The binder, a nanobody (VHH), covered a surface of ureidoglycolate lyase from Gammaproteobacteria formed by several strands and their neighbouring loops, where hydrophobic side chains lie among polar and acidic ones. All structures described here, and every gain, loss or lack of change in binding, were computational estimates rather than measurements.

Target sequence: MEGENGAVGLSIFHNLLPTLMPFKIEMLERHPLGSQSFVPLARQKILIVVALPLDQQHPHEQQISAFISNGQQSIIYHQGVWHHPLITLEANSDFLVIDRIGEGQNCDIYMLSQPVLVVEPCV

Starting nanobody sequence: EVQLVESGGGQVETGGSLRLSCQASGSISDFYLMAWFRQRPGKEREFVATITIFGDSTTYGSSVKGRFTISRDNAKSTVYLQMNSLKPEDTAVYYCYALQNSRSSWGQGTQVTVSS

Backbone model:
């Protein structure tokens, strides 16, 4: 029986430029060995994109959902959840990132067969 | 705008080694991840390896795990792919990929040819 060797990592991530909408999602990732959290340090808004699984190895490309945080919440991606990497909607965004560090394969990448366009809601 | 330039491709015999480099036009300390993909003759582009900025976590495709190693040098704004124990089926155009500020960037590719 083999165990995985991992620890909690803390880092600061800074995005200088906001992502402008409409925005094409071209890929998804997942972290099969641990959860990943993002904590906005100055109430910065993010675009959250997640997908339901199709099977154990693939996201369901027809089951992608997008949400915008209001900057007052931290985001936790549970272990193995398909999502898009951090998308910041405001300039000079700083985040505390909490995730697993250690050996092992912890970043699966899936390129979408067709890009998915995210647009701002009208109203 | 991020530009990615691959180098280090070429012809090598089965069992040989090559080291690919991908130099970015700016600092890579801000990149979410960098990765290598390849397109073998007559095949679709496939994942080879990735390295993330959080803990330098690495992940490899099943056909290359144990033979290829991805690494980065932030001072040189460069990501490397060390390819050992090369096989003819590793013959492909290798593409560098980066995700920075939520935007994808691709290099133009470098040809690797493994002769028997």
């Amino acid at each position: 029986m083999e165990g995985e060797n991992g620890a909690v990592g803390l880092s600061i991530f800074h995005n200088l430029l906001p992502t402008l909408m409409p925005f094409k999602i071209e890929m998804l990732e997942r972290h099969p060995l641990g959860s990943q959290s993002f904590v906005p340090l100055a109430r910065q808004k993010i675009l959250i994109v997640v997908a339901l699984p199709l099977d154990q190895q693939h996201p369901h490309e027809q089951q992608i959902s997008a949400f915008i945080s209001n900057g007052q919440q931290s985001i936790i991606y549970h272990q193995g959840v398909w999502h898009h990497p951090l998308i910041t909607l405001e300039a000079n965004s700083d985040f505390l990132v909490i995730d697993r560090i250690g050996e092992g394969q912890n970043c699966d990448i899936y390129m979408l067969s067709q890009p998915v366009l995210v647009v701002e809601p009208c109203v | 705008e991020v530009q990615l330039v691959e180098s280090g491709g070429g012809q090598v015999e089965t069992g040989g080694s090559l080291r690919l480099s991908c130099q970015a036009s700016g600092s890579i300390s801000d990149f979410y991840l960098m990765a290598w993909f390849r397109q073998r003759p007559g095949k679709e582009r496939e994942f080879v390896a990735t390295i993330t900025i959080f803990g330098d976590s690495t992940t490899y495709g099943s056909s290359v795990k144990g033979r290829f190693t991805i690494s980065r040098d932030n001072a040189k704004s460069t990501v490397y792919l060390q390819m050992n124990s090369l096989k003819p089926e590793d013959t492909a155009v290798y593409y560098c990929y980066a995700l920075q500020n939520s935007r994808s960037s691709w290099g133009q590719g470098t040809q690797v040819t493994v002769s028997s």

Residues are numbered sequentially along each chain, not by an antibody scheme. At the start, the nanobody's CDR1 lay against target F13, P85 and I109, its CDR2 against F13, V97 and the region from Q105 to I109, and its CDR3 against T19, F23, M27 and the stretch from P85 to I87. Its framework also reached target Q105, I109 and M111. Each variant introduced mutations into the best design so far.

## Variant 1: D30N+T52K

D30N+T52K yielded a binder predicted to grip the target more firmly than the starting design. In CDR1, D30 had grazed target F13, whereas N30 made no lasting contact. In CDR2, K52 rested against target C107 as threonine had. Both mutations made the binder more positive, which may suit a surface bearing E29 and D99, but the contacts offered no clear explanation. Both were carried forward.

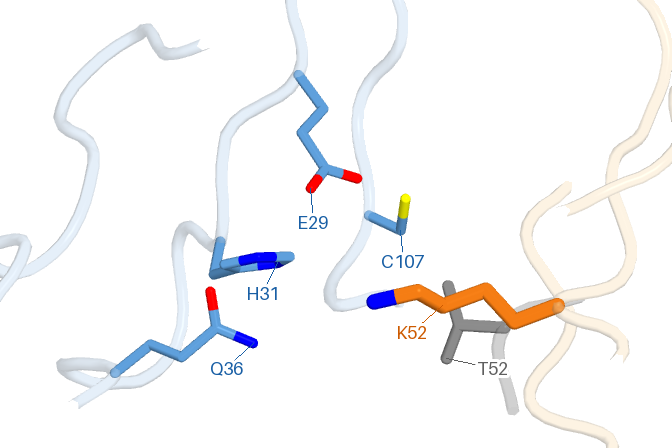
T52K near target E29, H31, Q36 and C107, with the old side chain in gray, the new one in orange and target residues in blue. Only one of the repeated predictions is pictured each time, with dashes for its possible hydrogen bonds; the text goes by what most predictions agree on, which may be fewer bonds.

## Variant 2: F31L+F54Y+G55N

Predicted binding after F31L+F54Y+G55N was better than that of the best design so far. In CDR2, F54 had lain against target S11 and I12, whereas Y54 contacted S11, F13 and V97 and hydrogen-bonded to Q36 and D99. Tyrosine plausibly suits this site because its ring covers nonpolar surface while its hydroxyl reaches polar partners. Binder L31 and N55 made only marginal contacts, although their contributions were not isolated. All three mutations were retained.

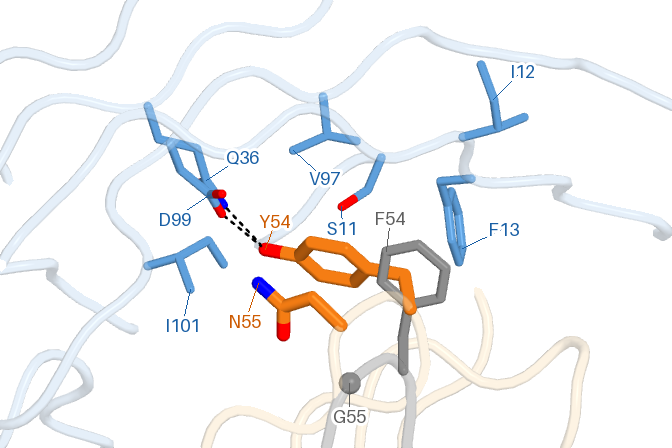
F54Y and G55N beside target S11, F13, Q36, V97, D99 and I101.

## Variant 3: Y97L

Judged against the best design so far, Y97L conferred essentially no change in predicted binding. Y97, in CDR3, had only brushed target M27 and M111, and leucine made no persistent contact. The ring therefore seemed dispensable in this design, but its replacement brought no advantage and was not adopted.

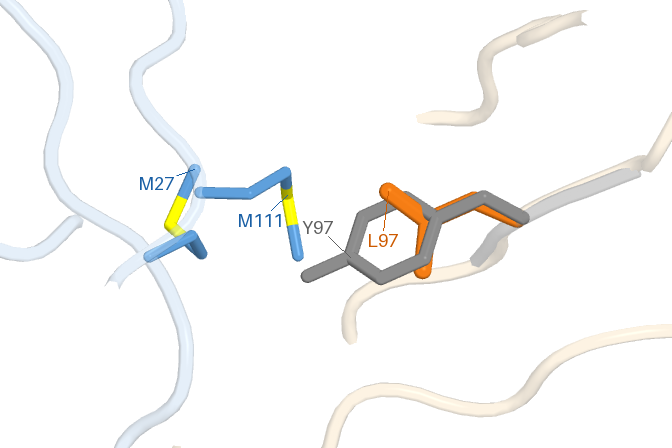
Y97L near target M27 and M111.

## Variant 4: Y54W+N101K+S102I

The computed effect of Y54W+N101K+S102I on binding was a large reduction. Binder W54 still met target F13 and V97 but, lacking a hydroxyl, lost the hydrogen bonds to Q36 and D99. In CDR3, K101 bonded to the backbone of target L17 and P18, giving up the asparagine's bonds to N15, T19 and T88. Binder I102 kept the serine's packing but not its bond to target T19. Blame could not be assigned to one mutation, and the variant was discarded.

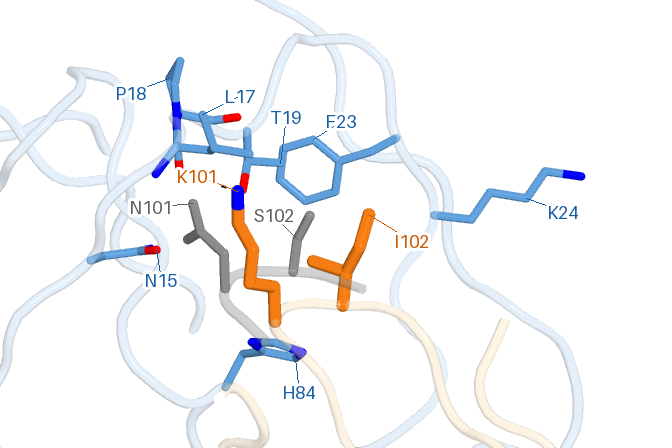
N101K and S102I among target N15, L17, P18, T19 and F23.

## Variant 5: K52F+T59H+Y97L

K52F+T59H+Y97L yielded a binder expected to hold the target far less firmly, and it was set aside. In the best design so far, binder K52 formed a salt bridge with target E29, which phenylalanine replaced with simple packing against E29 and C107. Binder H59 lost the threonine's contact with target Q105 and its hydrogen bond to the C107 backbone. Since Y97L alone had been neutral, the CDR2 mutations were the likelier cause.

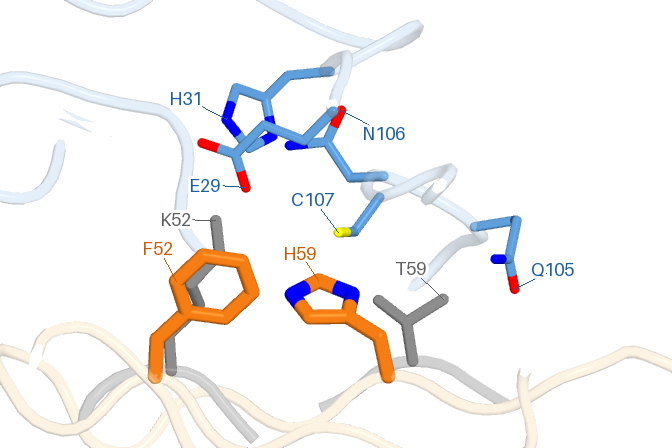
T59H and K52F with target E29, Q105, N106 and C107.

## Variant 6: T50E+Y97D

Predicted binding after T50E+Y97D was far worse, and the complex could not be modelled reliably. Binder T50 had rested on target I109, and Y97 had lain at the edge of M27 and M111. Placing carboxylates beside these nonpolar side chains probably carried a desolvation cost. Neither mutation was kept.

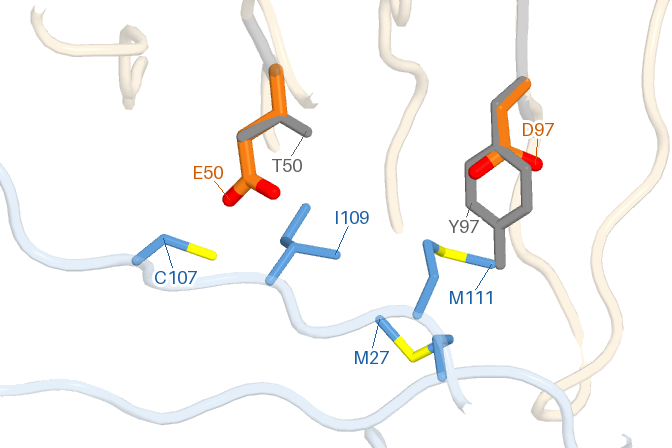
T50E and Y97D, laid onto the earlier design's pose, near target M27, C107, I109 and M111.

## Variant 7: L31M+T50N

Against the best design so far, L31M+T50N conferred diminished predicted binding and was rejected. Binder M31 lost the leucine's faint contact with target F13. Binder N50 preserved the contact with target I109 and added packing and a backbone hydrogen bond at C107. More distant contacts with target N15 and H84 disappeared, but the local changes did not account for the decline.

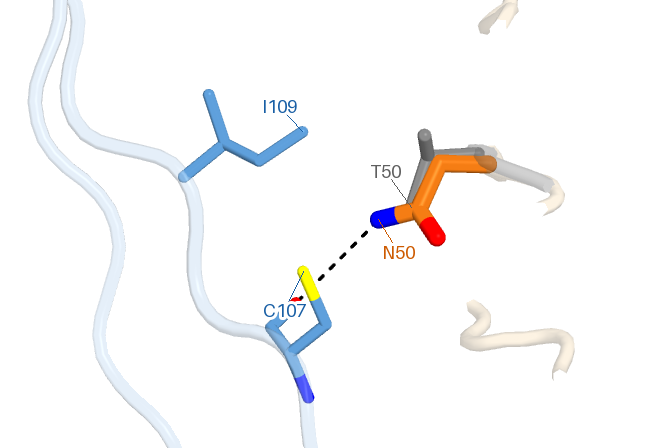
T50N beside target C107 and I109.

## Variant 8: L33R

The modelled effect of L33R on binding was a reduction. In CDR1, L33 had lightly touched target E29 and I109, and arginine formed a salt bridge with E29. However, binder K52 switched its own bridge from target E29 to D99, and binder Y32 lost its packing against E29. The arginine appeared to compete for an acid that was already engaged, and leucine was retained.

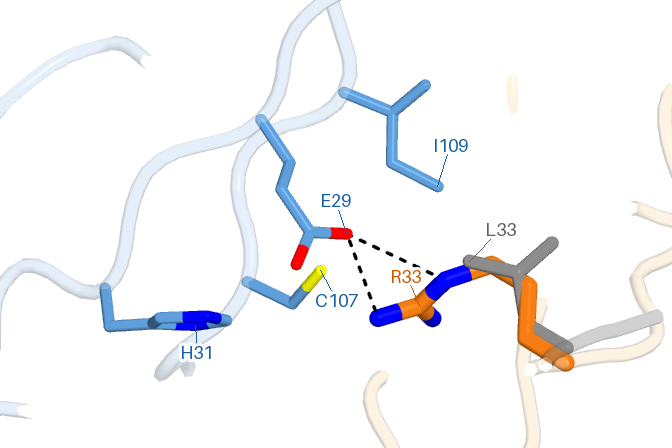
L33R near target E29, H31, C107 and I109.

## Variant 9: Y32H+Y97I

Y32H+Y97I yielded a binder predicted to grip much less firmly. In CDR1, Y32 had contacted target F13, E29 and P85 and hydrogen-bonded to E29. The shorter histidine kept F13 and P85 but no longer reached the glutamate. Binder I97 made no stable contact, like the tolerated leucine, so suspicion fell mainly on Y32H, though it was never tested alone. Both tyrosines stayed.

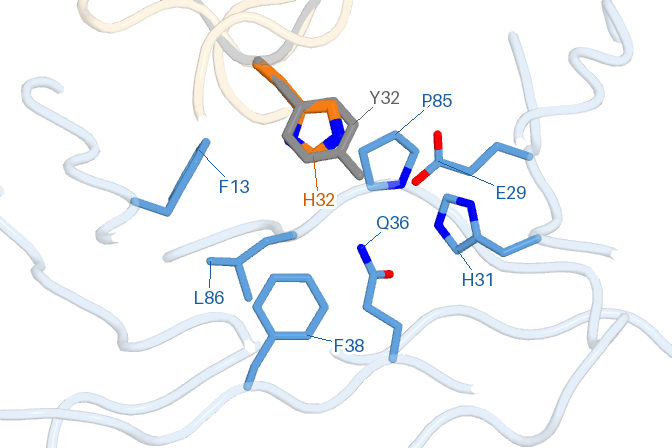
Y32H with target F13, E29, Q36 and P85.

## Variant 10: Y54V

Binding after Y54V was predicted to be worse than that of the best design so far. Valine merely skimmed target S11 and I12, abandoning the tyrosine's packing against F13 and V97 and its hydrogen bonds to Q36 and D99. This single mutation gave direct evidence for the value of binder Y54, which remained in place.

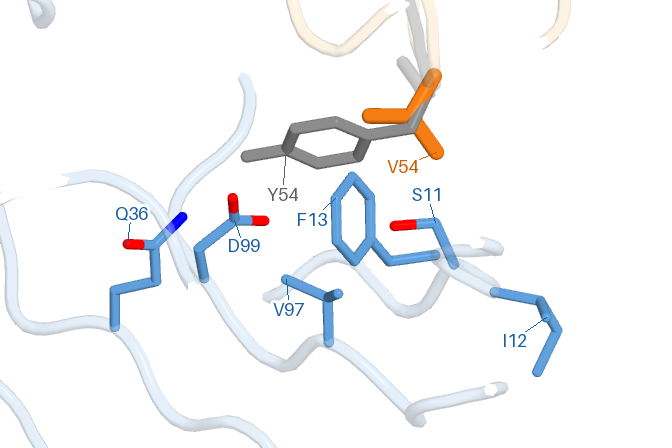
Y54V facing target S11, I12, F13, Q36, V97 and D99.

## Variant 11: Y54I+S104V

Relative to the best design so far, Y54I+S104V conferred weaker computed binding and was dropped. Binder I54 contacted target S11 and F13 but missed V97 and could not hydrogen-bond to Q36 or D99. In CDR3, V104 had less contact with target E26 than serine had. The result was consistent with hydrophobicity alone being insufficient at binder position 54, although S104V may have contributed.

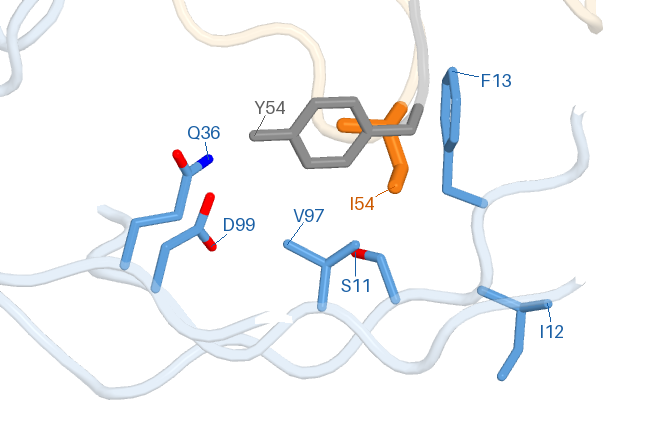
Y54I facing target S11, F13, Q36, V97 and D99.

## Variant 12: T59L+N101Q+S102F

The predicted effect of T59L+N101Q+S102F on binding was a large reduction. Binder L59 still lay against target Q105 and C107 but lost the hydrogen bond to the C107 backbone. Binder Q101 kept bonds to target T19 and T88 while losing those to N15 and L17, and F102 lost the bond to T19 and the contact with I87. All three side chains were larger, so crowding was a possible cause. None was carried forward.

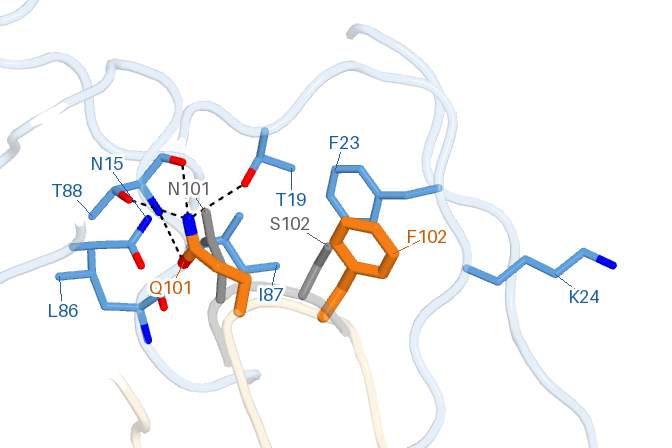
N101Q and S102F among target N15, T19, F23, I87 and T88.

## Variant 13: N101G

N101G yielded a binder predicted to grip more firmly, and it became the best design so far. The asparagine had hydrogen-bonded to target N15, L17, T19 and T88, whereas glycine only grazed T19, H84, L86 and I87. Binder S102 also lost target T19 and I87, while Y97 settled against M111. The contacts did not readily explain the gain. Glycine may have relieved strain in CDR3, or the lost bonds may not have repaid the cost of desolvation.

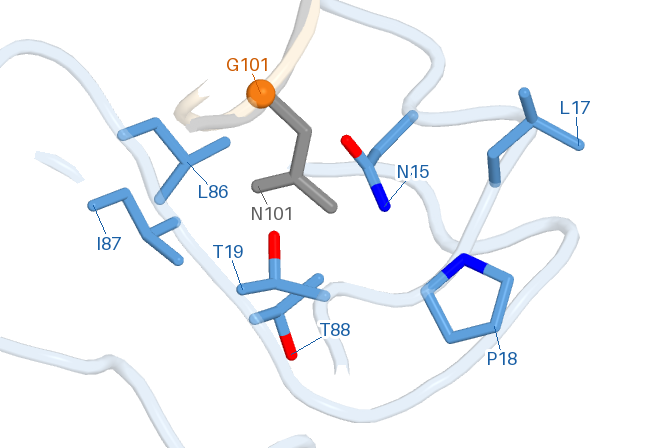
N101G near target N15, L17, T19, L86, I87 and T88.

## Variant 14: Y54S+Y97D+G101P

Modelled binding after Y54S+Y97D+G101P was far worse, with no dependable placement of the binder. Serine removed the ring that had covered target F13 and V97, aspartate replaced a tyrosine resting on target M111, and proline constrained CDR3 where glycine had allowed freedom. Any of these could have been damaging, and all were discarded.

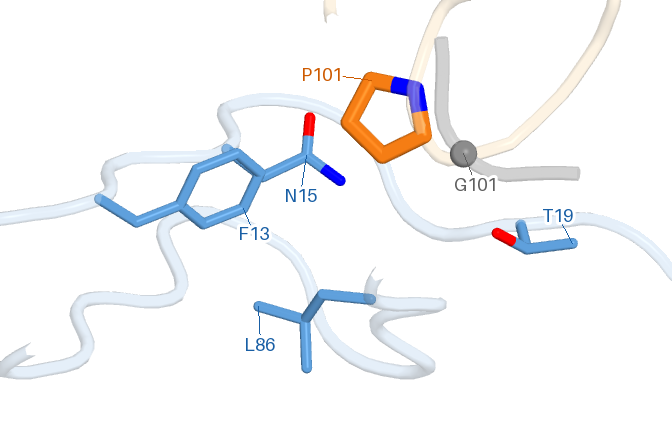
G101P near target F13, N15, T19 and L86.

## Variant 15: R103N

Compared with the best design so far, R103N conferred no appreciable change in expected binding. Neither arginine nor asparagine at this CDR3 position made a sustained contact with the target, which probably explained the tolerance. The arginine was kept.

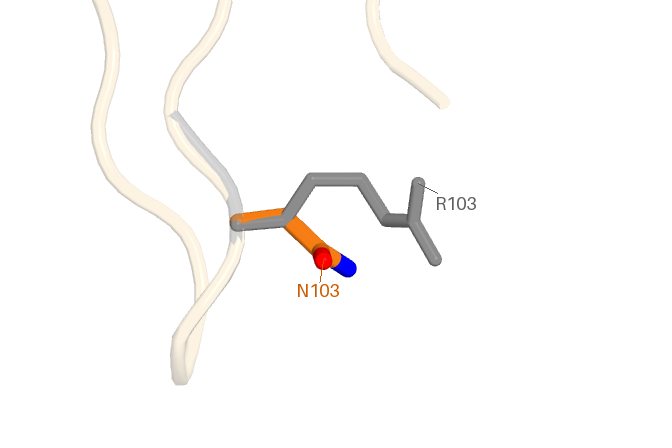
R103N, with no target residue close enough to be drawn.

## Variant 16: T59P+Y97A+S104K

The computed effect of T59P+Y97A+S104K on binding was a steep reduction. Binder P59 kept target C107 but lost Q105, A97 no longer reached target M111, and binder L99 lost target M27. A new salt bridge between binder K104 and target E26 was evidently insufficient to rescue the combination, which was rejected.

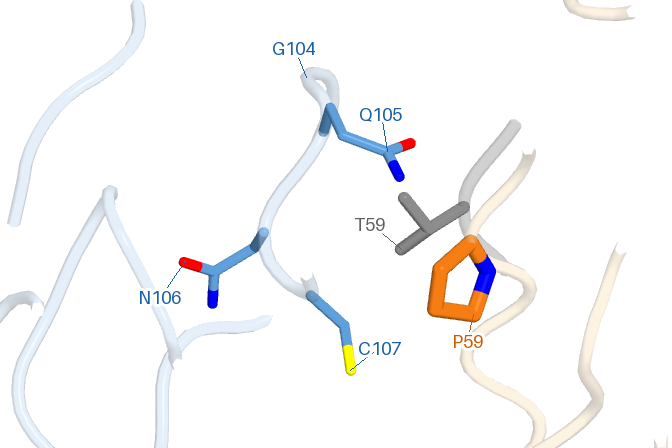
T59P beside target G104, Q105, N106 and C107.

## Variant 17: T50I+G101H

T50I+G101H yielded a binder predicted to hold far less firmly, and it was not pursued. Binder I50 kept target I109 but lost C107. Binder H101 hydrogen-bonded to target N15 and the L17 backbone, yet binder F47, Y97 and L99 lost target I109, M111 and H84, respectively. The bulkier side chains may have disturbed the fit of the wider interface.

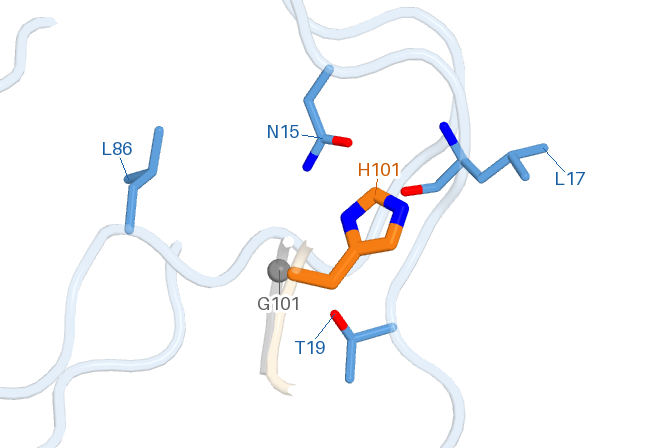
G101H near target N15, L17, T19 and L86.

## Variant 18: K52R+Y54Q+Y97E

Predicted binding after K52R+Y54Q+Y97E was far worse, and no trustworthy complex emerged. Arginine preserved the charge that had paired with target E29, but glutamine removed the ring against F13 and V97, and glutamate put an acid where tyrosine had met M111. The latter two changes seemed the more likely liabilities. The variant was discarded.

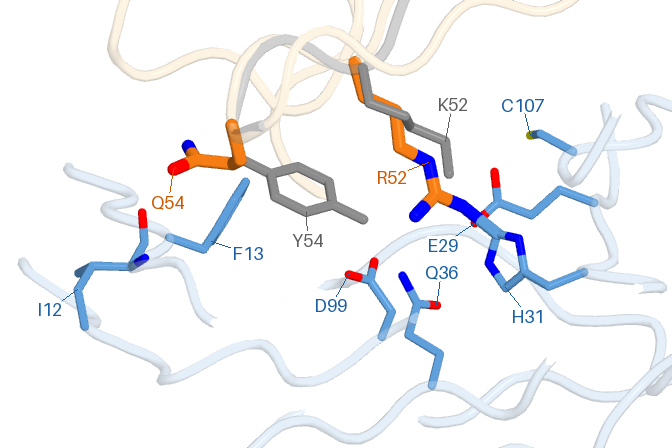
Y54Q and K52R with target F13, E29, Q36, D99 and C107.

## Variant 19: L33M

Judged against the best design so far, L33M left predicted binding about the same. Methionine rested on target I109 as leucine had, although binder Y97 lost target M111. A nonpolar residue of similar size thus appeared acceptable here, but the mutation was not adopted.

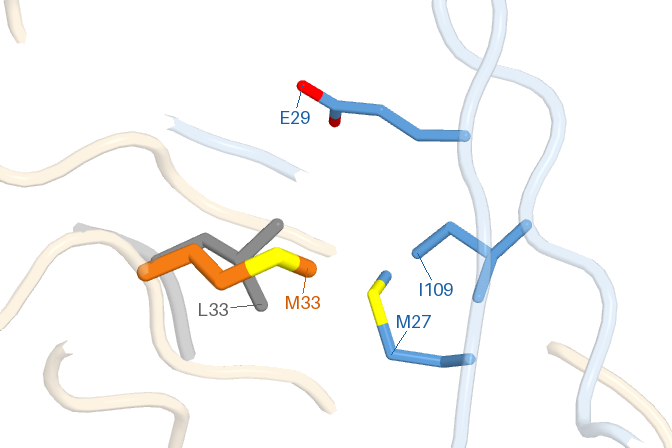
L33M near target M27, E29 and I109.

## What the predictions favored

The best design overall was variant 13, which carried D30N+F31L+T52K+F54Y+G55N+N101G and was predicted to bind far better than the starting nanobody, with a confidently modelled interface.

Final sequence: EVQLVESGGGQVETGGSLRLSCQASGSISNLYLMAWFRQRPGKEREFVATIKIYNDSTTYGSSVKGRFTISRDNAKSTVYLQMNSLKPEDTAVYYCYALQGSRSSWGQGTQVTVSS

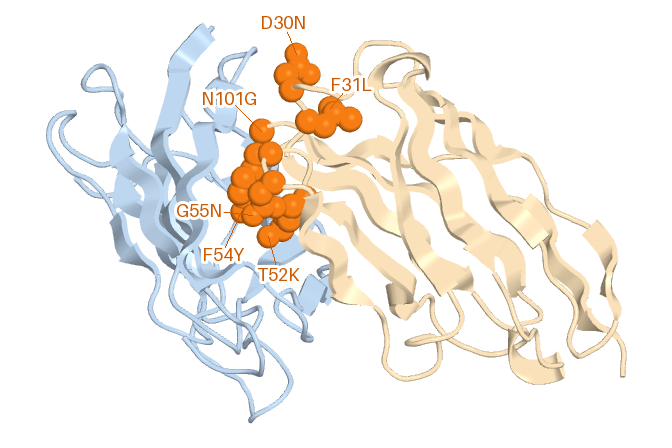
The final complex, with the target in pale blue, the binder in pale orange and the side chains that differ from the start as orange spheres.

The predictions most clearly favored tyrosine at binder position 54, with its ring against target F13 and V97 and its hydroxyl toward Q36 and D99. Target E29 appeared well served by binder Y32 and K52 together. The nonpolar surface of target M27, P85, I109 and M111 was covered by hydrophobic binder residues, namely L33, F37, F47, L99 and W106, with methionine tolerated at 33. Binder Y97 joined them, although leucine had been acceptable there in an earlier design.

Small residues were favored elsewhere: threonine at binder positions 50 and 59 along target Q105 to I109, glycine at 101, and serine at 102 and 104 against target F23 and E26. Apart from position 101, this evidence came only from combined mutations.

The predictions argued against replacing Y54 or adding a competing arginine at binder position 33. They also disfavored combinations that put bulk at 101 and 102 or an acid at 97, the latter leaving no reliable complex whenever it was tried. An added hydrogen bond or salt bridge was not in itself a sign of better predicted binding, particularly when existing contacts were lost alongside it.